An antibody Fv against a SUI1 domain-containing protein

The surface covered by this antibody Fv lay on a SUI1 domain-containing protein from Pentapetalae. It consisted of two helical stretches and their neighbouring loops, with hydrophobic side chains set among charged ones. Every structure and outcome here came from a prediction, and none was measured in the lab.

Target sequence: MVELDIQIPSAFDPFAEAEEFGRTGTKDYVHIRIQQRNGKKSLTTIQGLKQDLSADKILKCLKKEFCCNGNVVHDNELGKIIQLQGDQRKKVAHFLVDAGIVQKDQIKIHGF

Starting Fv: VH: QVQLQESGPGLVKPSETLSLTCTVSGFSVLFKQLHWVRQAPGKGLEWLGVIIAGGKTDYNTPFTSRLTISVDTSKNQFSLKLSSVTAADTAVYYCARVLRQALGHWGQGTLVTVSS VL: EIVLTQSPDFQSVTPKEKVTITCRASQSIGNDLHWYQQKPDQSPKLLIKHASTLESGIPSRFSGSGSGTDFTLTINSLEAEDAATYYCQQLLNGRATFGQGTKLEIK

Predicted structure:
Amino acid sequence: MVELDIQIPSAFDPFAEAEEFGRTGTKDYVHIRIQQRNGKKSLTTIQGLKQDLSADKILKCLKKEFCCNGNVVHDNELGKIIQLQGDQRKKVAHFLVDAGIVQKDQIKIHGF
Amino acid sequence: QVQLQESGPGLVKPSETLSLTCTVSGFSVLFKQLHWVRQAPGKGLEWLGVIIAGGKTDYNTPFTSRLTISVDTSKNQFSLKLSSVTAADTAVYYCARVLRQALGHWGQGTLVTVSS
Amino acid sequence: EIVLTQSPDFQSVTPKEKVTITCRASQSIGNDLHWYQQKPDQSPKLLIKHASTLESGIPSRFSGSGSGTDFTLTINSLEAEDAATYYCQQLLNGRATFGQGTKLEIK
Repeated sequence: MVELDIQIPSAFDPFAEAEEFGRTGTKDYVHIRIQQRNGKKSLTTIQGLKQDLSADKILKCLKKEFCCNGNVVHDNELGKIIQLQGDQRKKVAHFLVDAGIVQKDQIKIHGF
Repeated sequence: QVQLQESGPGLVKPSETLSLTCTVSGFSVLFKQLHWVRQAPGKGLEWLGVIIAGGKTDYNTPFTSRLTISVDTSKNQFSLKLSSVTAADTAVYYCARVLRQALGHWGQGTLVTVSS
Repeated sequence: EIVLTQSPDFQSVTPKEKVTITCRASQSIGNDLHWYQQKPDQSPKLLIKHASTLESGIPSRFSGSGSGTDFTLTINSLEAEDAATYYCQQLLNGRATFGQGTKLEIK
């Protein structure tokens, strides 16, 4: 892992090379993305949380702690996806690691 | 403001169960990494265990048969039970929360004395 | 299991001197090494996280360095209030371990 702290420029992702090497062996990541919308605030999405964790309960905590709106959507391939209003990528990453939900090396932060 | 405060009996008899509660304000215990640490008089800090999101626990090896950590989200509390105590379990017990991957918030600590 | 070994166990120090405390990990832990101060009859207090990041509200005379297995806490100009026991601690993989502590006293 590179020097840490969420200040890594575009991606908090020491595993970019791992995606190239073993796609099937690396599919247990949690992906945090930013989605731009014309004339609206950006959305942060969280994909890949383990199914034994309640996405609805996690969302409730995130909305309260980040003071933002959000919802859970279902995708046929990707499963449950948490959406948060605004660019919450850094806050989400800290929350998930601090909660013990994922390890730092299992998170991929995407986009701008 | 964030506060953690330990509570429970200050005196426990040998062979009984030590039971402590950490009452939390300023954050929800749900989906948090919450630790218990103790310190015998004049000794260093000793990690006891952790409870993480989903209610999973992990205990320091000497305590795996005696220690239970649990969380009560309705009361915003988490608890420690240590069974079959002896004088060696006399210590100040701390609860602590992970923030930014370090133990950033600590309770004031509570002394538990194991004595007949 | 990751073992942290501090040195020295005890140090008696004159005010305004520079103090160095070391912590060695039994295996590489990157920068996942944190320093705590504990004054008598008080809870531990986080000083430095991730080897070198000073916690908010901690005086700038405290600094940390190191990575991998060898870490150092430095107090550049010791003040009387710095008399305390100092612990290093790691939390890699959620299982915490502490160094045995270094007690600083004022001469």

The prefixes H: and L: mark the binder's heavy and light chains, and residues without a prefix belong to the target. Numbering is sequential along each chain.

At the start, H:F31 in CDR-H1 lay against K57, I58, C61 and F95, while H:K32 formed a salt bridge with E65. H:Q33 hydrogen-bonded to the backbone of D98, CDR-H2 covered A99 to I101, and CDR-H3 met H94, V97 and D98. Each mutant was made from, and compared with, the best design so far, called the parent.

The first mutant combined H:I52T, H:G54Y and H:V98Y, and was predicted to associate less readily than the parent. H:I52 had rested against G100 and H:V98 against D98, while H:G54 only grazed L53. The mutant could not be placed reliably on the target, so crowding by the two tyrosines was only a possibility.

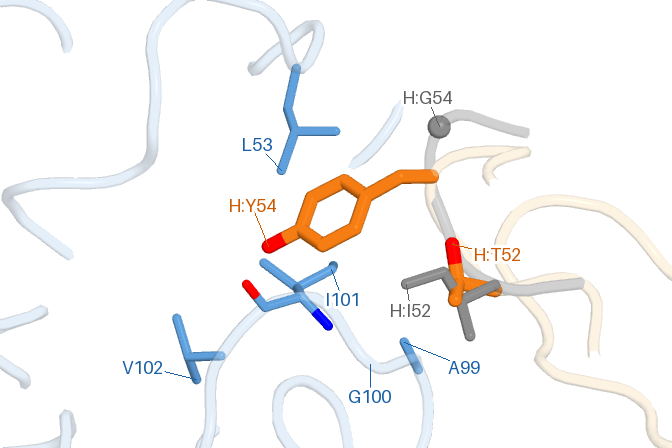
H:G54Y and H:I52T near L53 and G100, with old side chains gray, new ones orange and target residues blue. Only one of the repeated predictions is pictured each time, with dashes for its possible hydrogen bonds; the description keeps to bonds found in a majority of the models.

With H:G54I and L:N93L, the Fv was modelled as a weaker binder than the parent. Both edits put hydrophobic side chains at the fringe, where H:G54 had brushed L53 and L:N93 had brushed Q103. No dependable pose emerged to explain the loss.

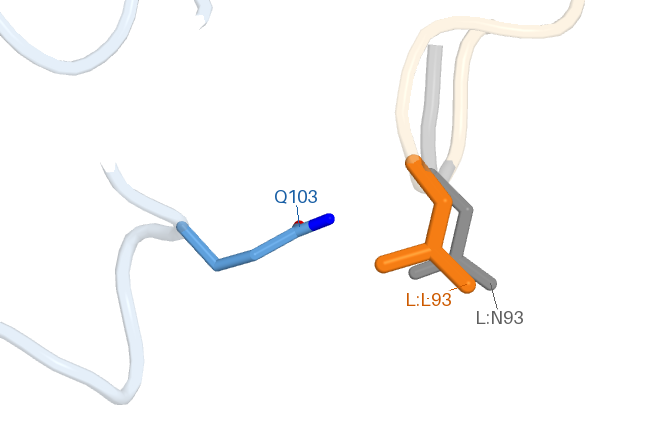
L:N93L beside the target's Q103.

For H:A53V with H:L99I, predicted affinity was lower. H:A53 had fitted against A99 and I101, sharing a backbone hydrogen bond with A99, whereas H:L99 hardly reached D98. A branched valine may have suited that close approach poorly, but the mutant's placement was uncertain.

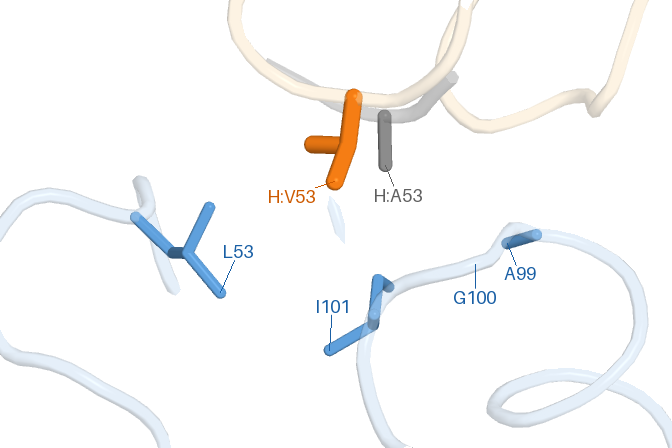
H:A53V among L53, A99, G100 and I101.

The pair H:F31S and H:G54R deserved a look because it sharply impaired predicted binding. Serine removed the ring that had spanned both helices, and arginine added bulk and charge near L53. Lost hydrophobic packing was a plausible cause, though there was no trustworthy pose and neither edit was tested alone.

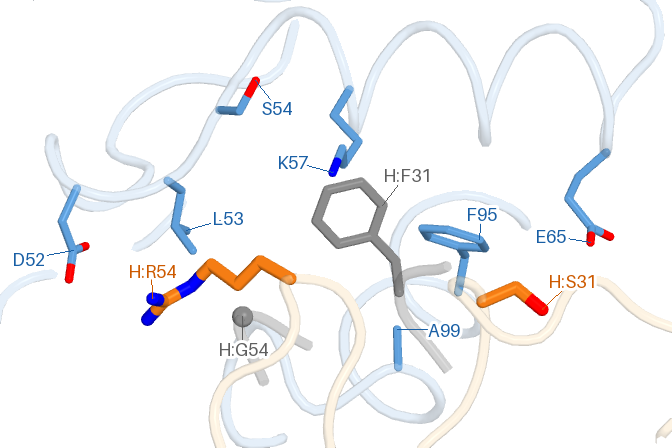
H:F31S and H:G54R with L53, K57 and F95.

Modelling H:I52A, H:Q101G and L:N31S together suggested much poorer binding. The heavy-chain edits cut back side chains that had touched G100 and V97, while L:N31 had no lasting contact. Glycine may also have loosened the CDR-H3 backbone where it bonded to D98, but the complex was too uncertain to tell.

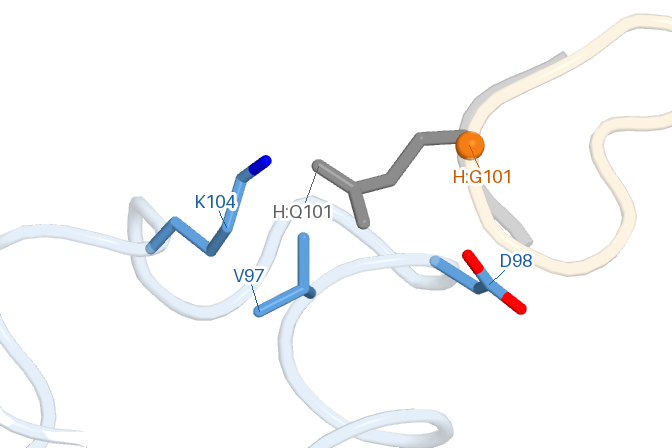
H:Q101G near V97, D98 and K104.

The mutant carrying H:F31Y and H:G54Y was expected to associate less readily than the parent. Tyrosine kept the ring at H:31 but added a hydroxyl, which can be costly to bury among residues such as I58 and F95. Without a settled pose, the new ring at H:54 was an equally fair suspect.

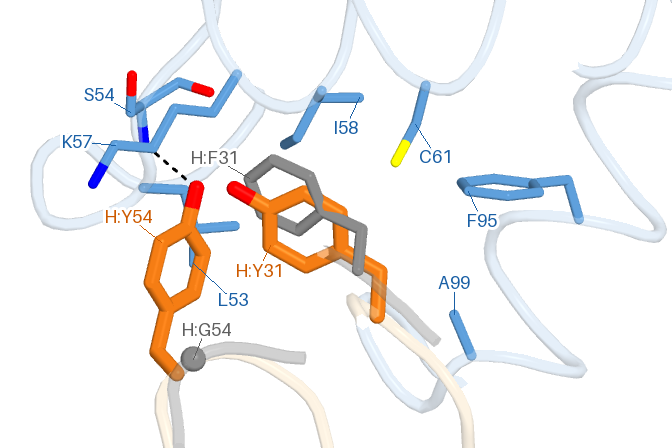
H:F31Y and H:G54Y with L53, K57, I58, C61 and F95.

Against the parent, still the starting design, H:L30E with H:R100H gave the stronger predicted binder. H:L30 had leaned on C61, whereas the glutamate only skimmed K57 and C61. The histidine kept the backbone hydrogen bond to D98 but lost the arginine's packing and hydrogen bond with H94. These sparser contacts did not explain the gain, although a negative charge near K57 may have helped. Both edits were carried forward.

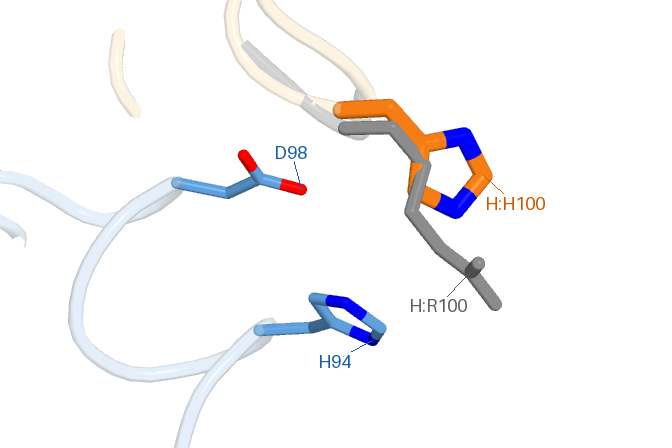
H:R100H beside H94 and D98.

Computed affinity fell below the new parent's with H:G54L and H:L99V. The leucine made real contact with L53, and the valine stayed at the margin of D98. Elsewhere, H:F31 reached I101 while H:A53 lost its packing against A99. Filling the space at H:54 may therefore have disturbed its neighbour's fit.

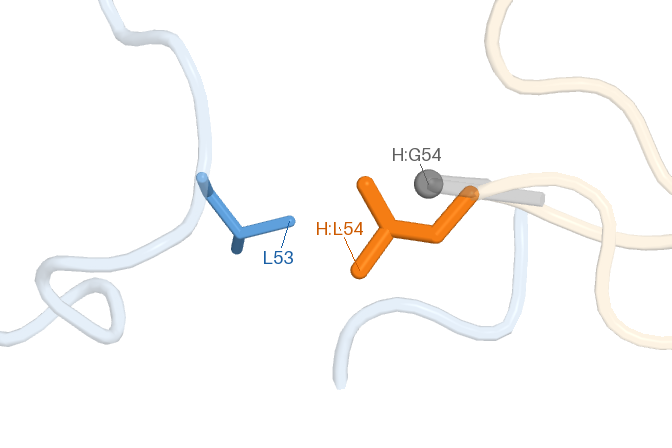
H:G54L beside the target's L53.

H:E30M with H:I52Y was notable for a large drop in predicted binding. Methionine removed the charge near K57, and tyrosine put a large ring where isoleucine had met G100. A glycine offers mostly backbone to pack against, perhaps leaving little room, but no reliable pose was available to check this.

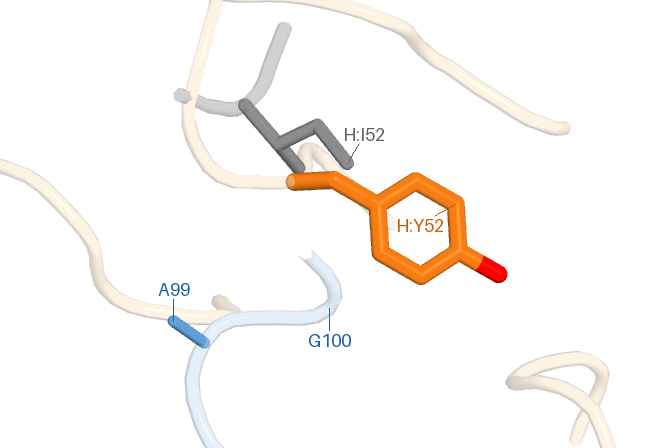
H:I52Y near A99 and G100.

The calculations for H:E30R and H:G54S pointed to much poorer binding. Arginine reversed the charge beside K57 and might have been repelled, while even a small serine can restrict a loop conformation that glycine allows. The mutant's position was unresolved, so both remained conjectures.

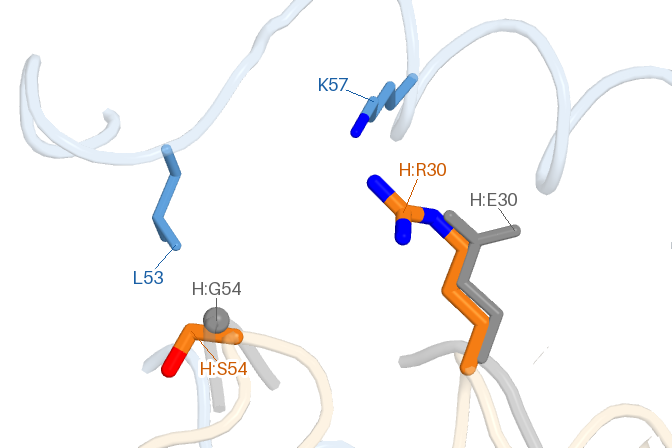
H:G54S and H:E30R with L53 and K57.

The H:Q101E and L:G94F mutant was predicted to associate more readily than the parent. Glutamate preserved the contact with V97 and the backbone hydrogen bond to D98, and added packing and a salt bridge with K104. In CDR-L3, phenylalanine lay against G100, where glycine had made no stable contact. Either the charge pair or the newly covered surface could have accounted for the gain, and both edits joined the parent.

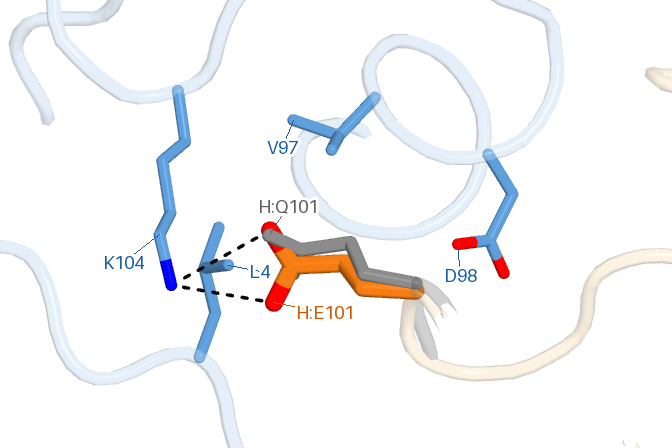
H:Q101E with V97, D98 and K104.

Compared with that parent, H:K32N with H:A53Y was modelled as a far weaker binder. The short, neutral asparagine lost the salt bridge to E65 and only brushed D98 and A99. Tyrosine kept the backbone bond to A99 and the I101 contact, but traded packing against A99 for L53. A salt bridge formed between H:E30 and K57, while another between H:K56 and D52 disappeared. The new contacts apparently did not repay the losses.

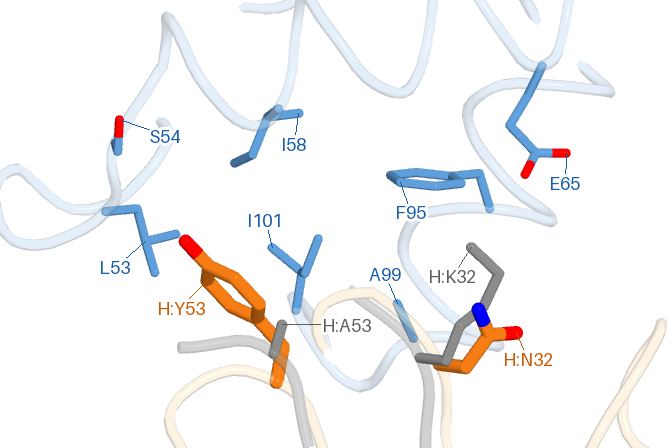
H:A53Y and H:K32N with L53, E65, A99 and I101.

For H:A53L and H:G54W, predicted affinity was much lower. Leucine still met I101 but lost both the packing and the backbone bond with A99, while tryptophan lay across L53 and K57. H:I52 also left G100, and H:K56 parted from D52. The added bulk seemed to have levered CDR-H2 out of its seat.

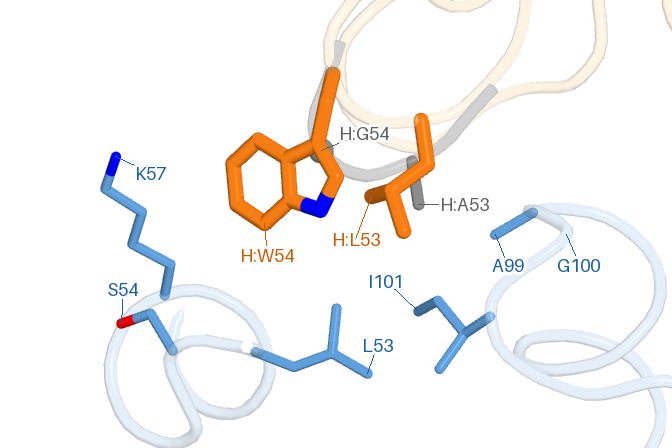
H:A53L and H:G54W with L53, K57, A99 and I101.

The combination of H:D58N, H:L99Y and L:N31T was instructive because it left predicted binding about the same. Neither H:58 nor L:31 held the target before or after, and tyrosine at H:99 grazed D98 as leucine had. These peripheral positions appeared tolerant of the edits, and the parent was retained.

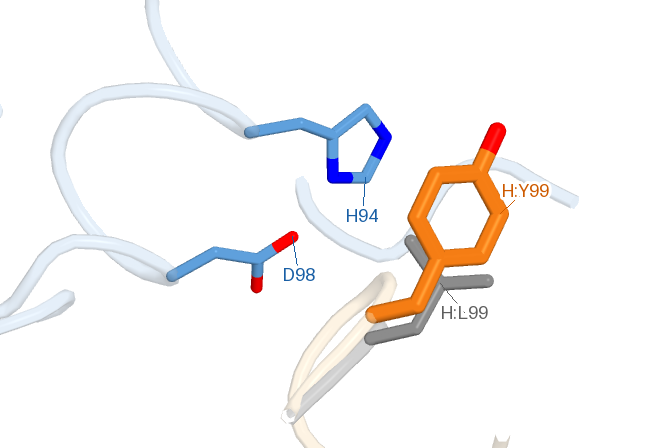
H:L99Y near H94 and D98.

Modelling H:E30L, H:K32M and H:A53G suggested poorer binding. Leucine scarcely reached K57, methionine could not keep the salt bridge to E65, and glycine gave up alanine's packing and backbone bond for a faint touch on A99. The Fv shifted, bringing H:F27 against C61, E65 and F95 and separating H:K56 from D52. The new packing seemed an inadequate substitute for what had gone.

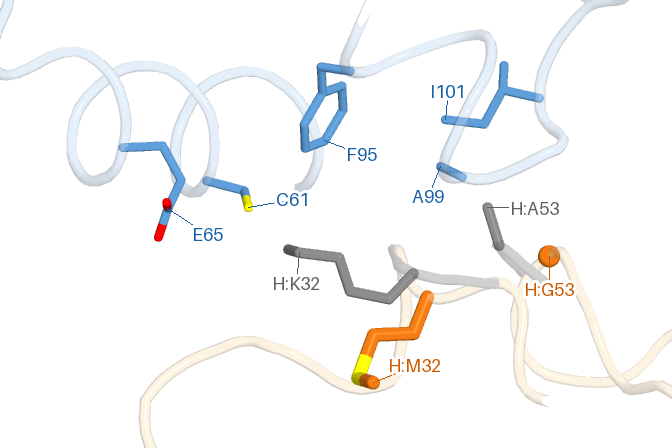
H:A53G and H:K32M with E65, F95, A99 and I101.

With H:Q33Y, H:G54F and L:N93W, the Fv was expected to associate far less readily. One aromatic replaced the glutamine that bonded to the backbone of D98, and the others replaced residues in glancing contact with L53 and Q103. A lost hydrogen bond or crowding was plausible, but the mutant had no well-defined pose.

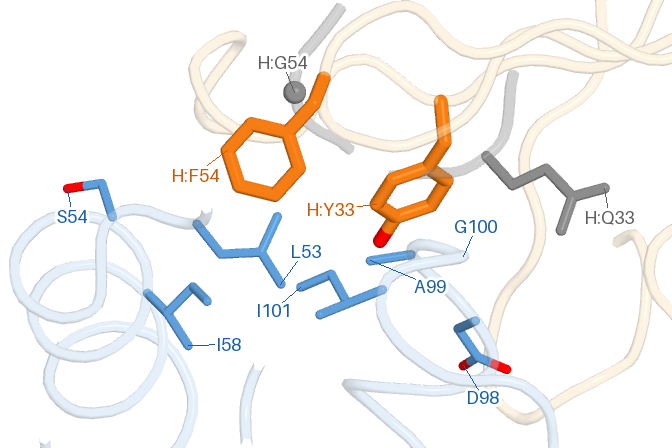
H:Q33Y and H:G54F with L53, D98 and A99.

Relative to the parent, H:S28L, H:L99Y and L:N93G gave the stronger predicted binder. Serine had made no persistent contact, but leucine settled against C61 and K64, and its backbone hydrogen-bonded to E65. H:Y99 remained marginal at D98, and L:G93 dropped the slight contact with Q103. The pose shifted, taking H:I52 off G100 and H:K56 away from D52. The wider CDR-H1 footprint was the likeliest explanation, though no mutant isolated it. All three edits were kept.

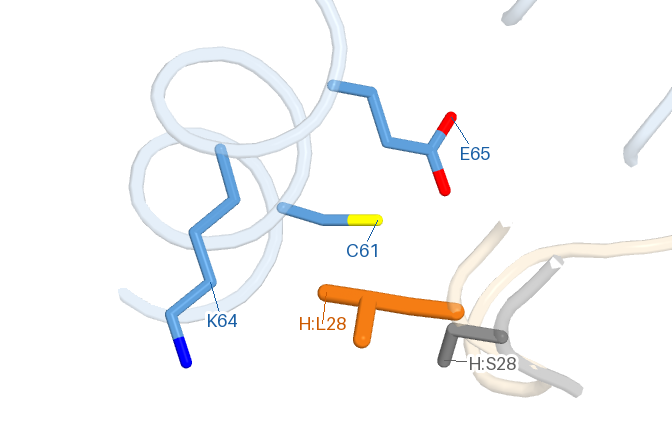
H:S28L with C61, K64 and E65.

For H:E30I with H:H100K, computed affinity was lower than the parent's. Isoleucine made firmer contact with C61 than glutamate had. Lysine kept the backbone bond to D98 and the H94 packing that histidine had by then acquired, and also reached E3, while L:T53 met V2. The added contacts did not explain the decline, but removing an acid and adding a base may have been unfavorable against this lysine-bearing surface.

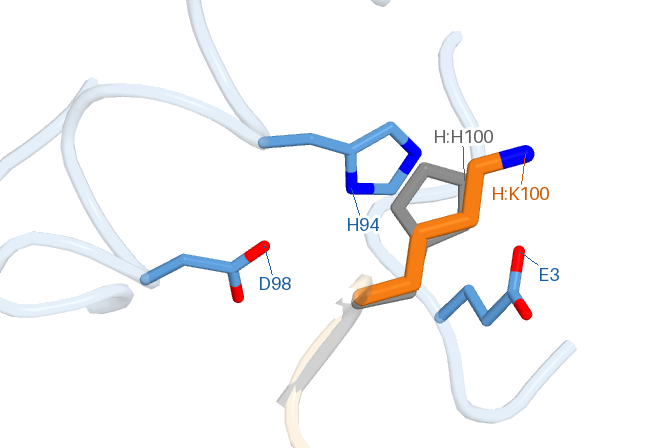
H:H100K with E3, H94 and D98.

The best design overall therefore carried H:S28L, H:L30E, H:L99Y, H:R100H, H:Q101E, L:N93G and L:G94F. It was predicted to bind far better than the starting Fv, and its interface was modelled with confidence.

Final Fv: VH: QVQLQESGPGLVKPSETLSLTCTVSGFLVEFKQLHWVRQAPGKGLEWLGVIIAGGKTDYNTPFTSRLTISVDTSKNQFSLKLSSVTAADTAVYYCARVYHEALGHWGQGTLVTVSS VL: EIVLTQSPDFQSVTPKEKVTITCRASQSIGNDLHWYQQKPDQSPKLLIKHASTLESGIPSRFSGSGSGTDFTLTINSLEAEDAATYYCQQLLGFRATFGQGTKLEIK

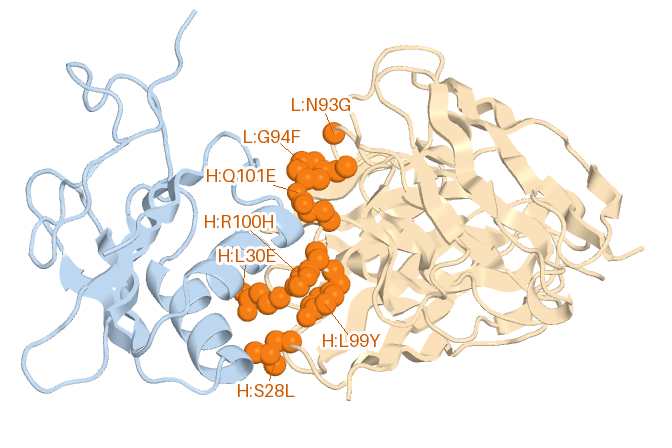
The whole final complex, with the target pale blue, the binder pale orange and side chains that differ from the start as orange spheres.

Taken together, the predictions favored a binder whose CDR-H1 laid hydrophobic side chains on the helices, with H:L28 against C61 and K64 and H:F31 against K57, I58 and F95. They favored complementary charges too, with H:K32 facing E65 and H:E101 facing K104. D98 was the polar hub, hydrogen-bonded by H:Q33 and the backbones of H:H100 and H:E101, and flanked by H:V98. A small alanine at H:53 suited the close approach to A99 and I101, while an aromatic ring at L:94 covered G100. Glutamate at H:30 and histidine at H:100 were favored as a pair, for less clear reasons.

The predictions went against mutants that replaced H:F31, removed the charge at H:30 or H:32, or remodelled H:I52, H:A53 or H:G54. Every replacement of that glycine, small or large, came in a losing mutant, though always alongside other edits. The favored approach was to keep the tip of CDR-H2 compact, preserve the backbone hydrogen bonds around D98 and A99, and add contacts from H:28, H:101 and L:94.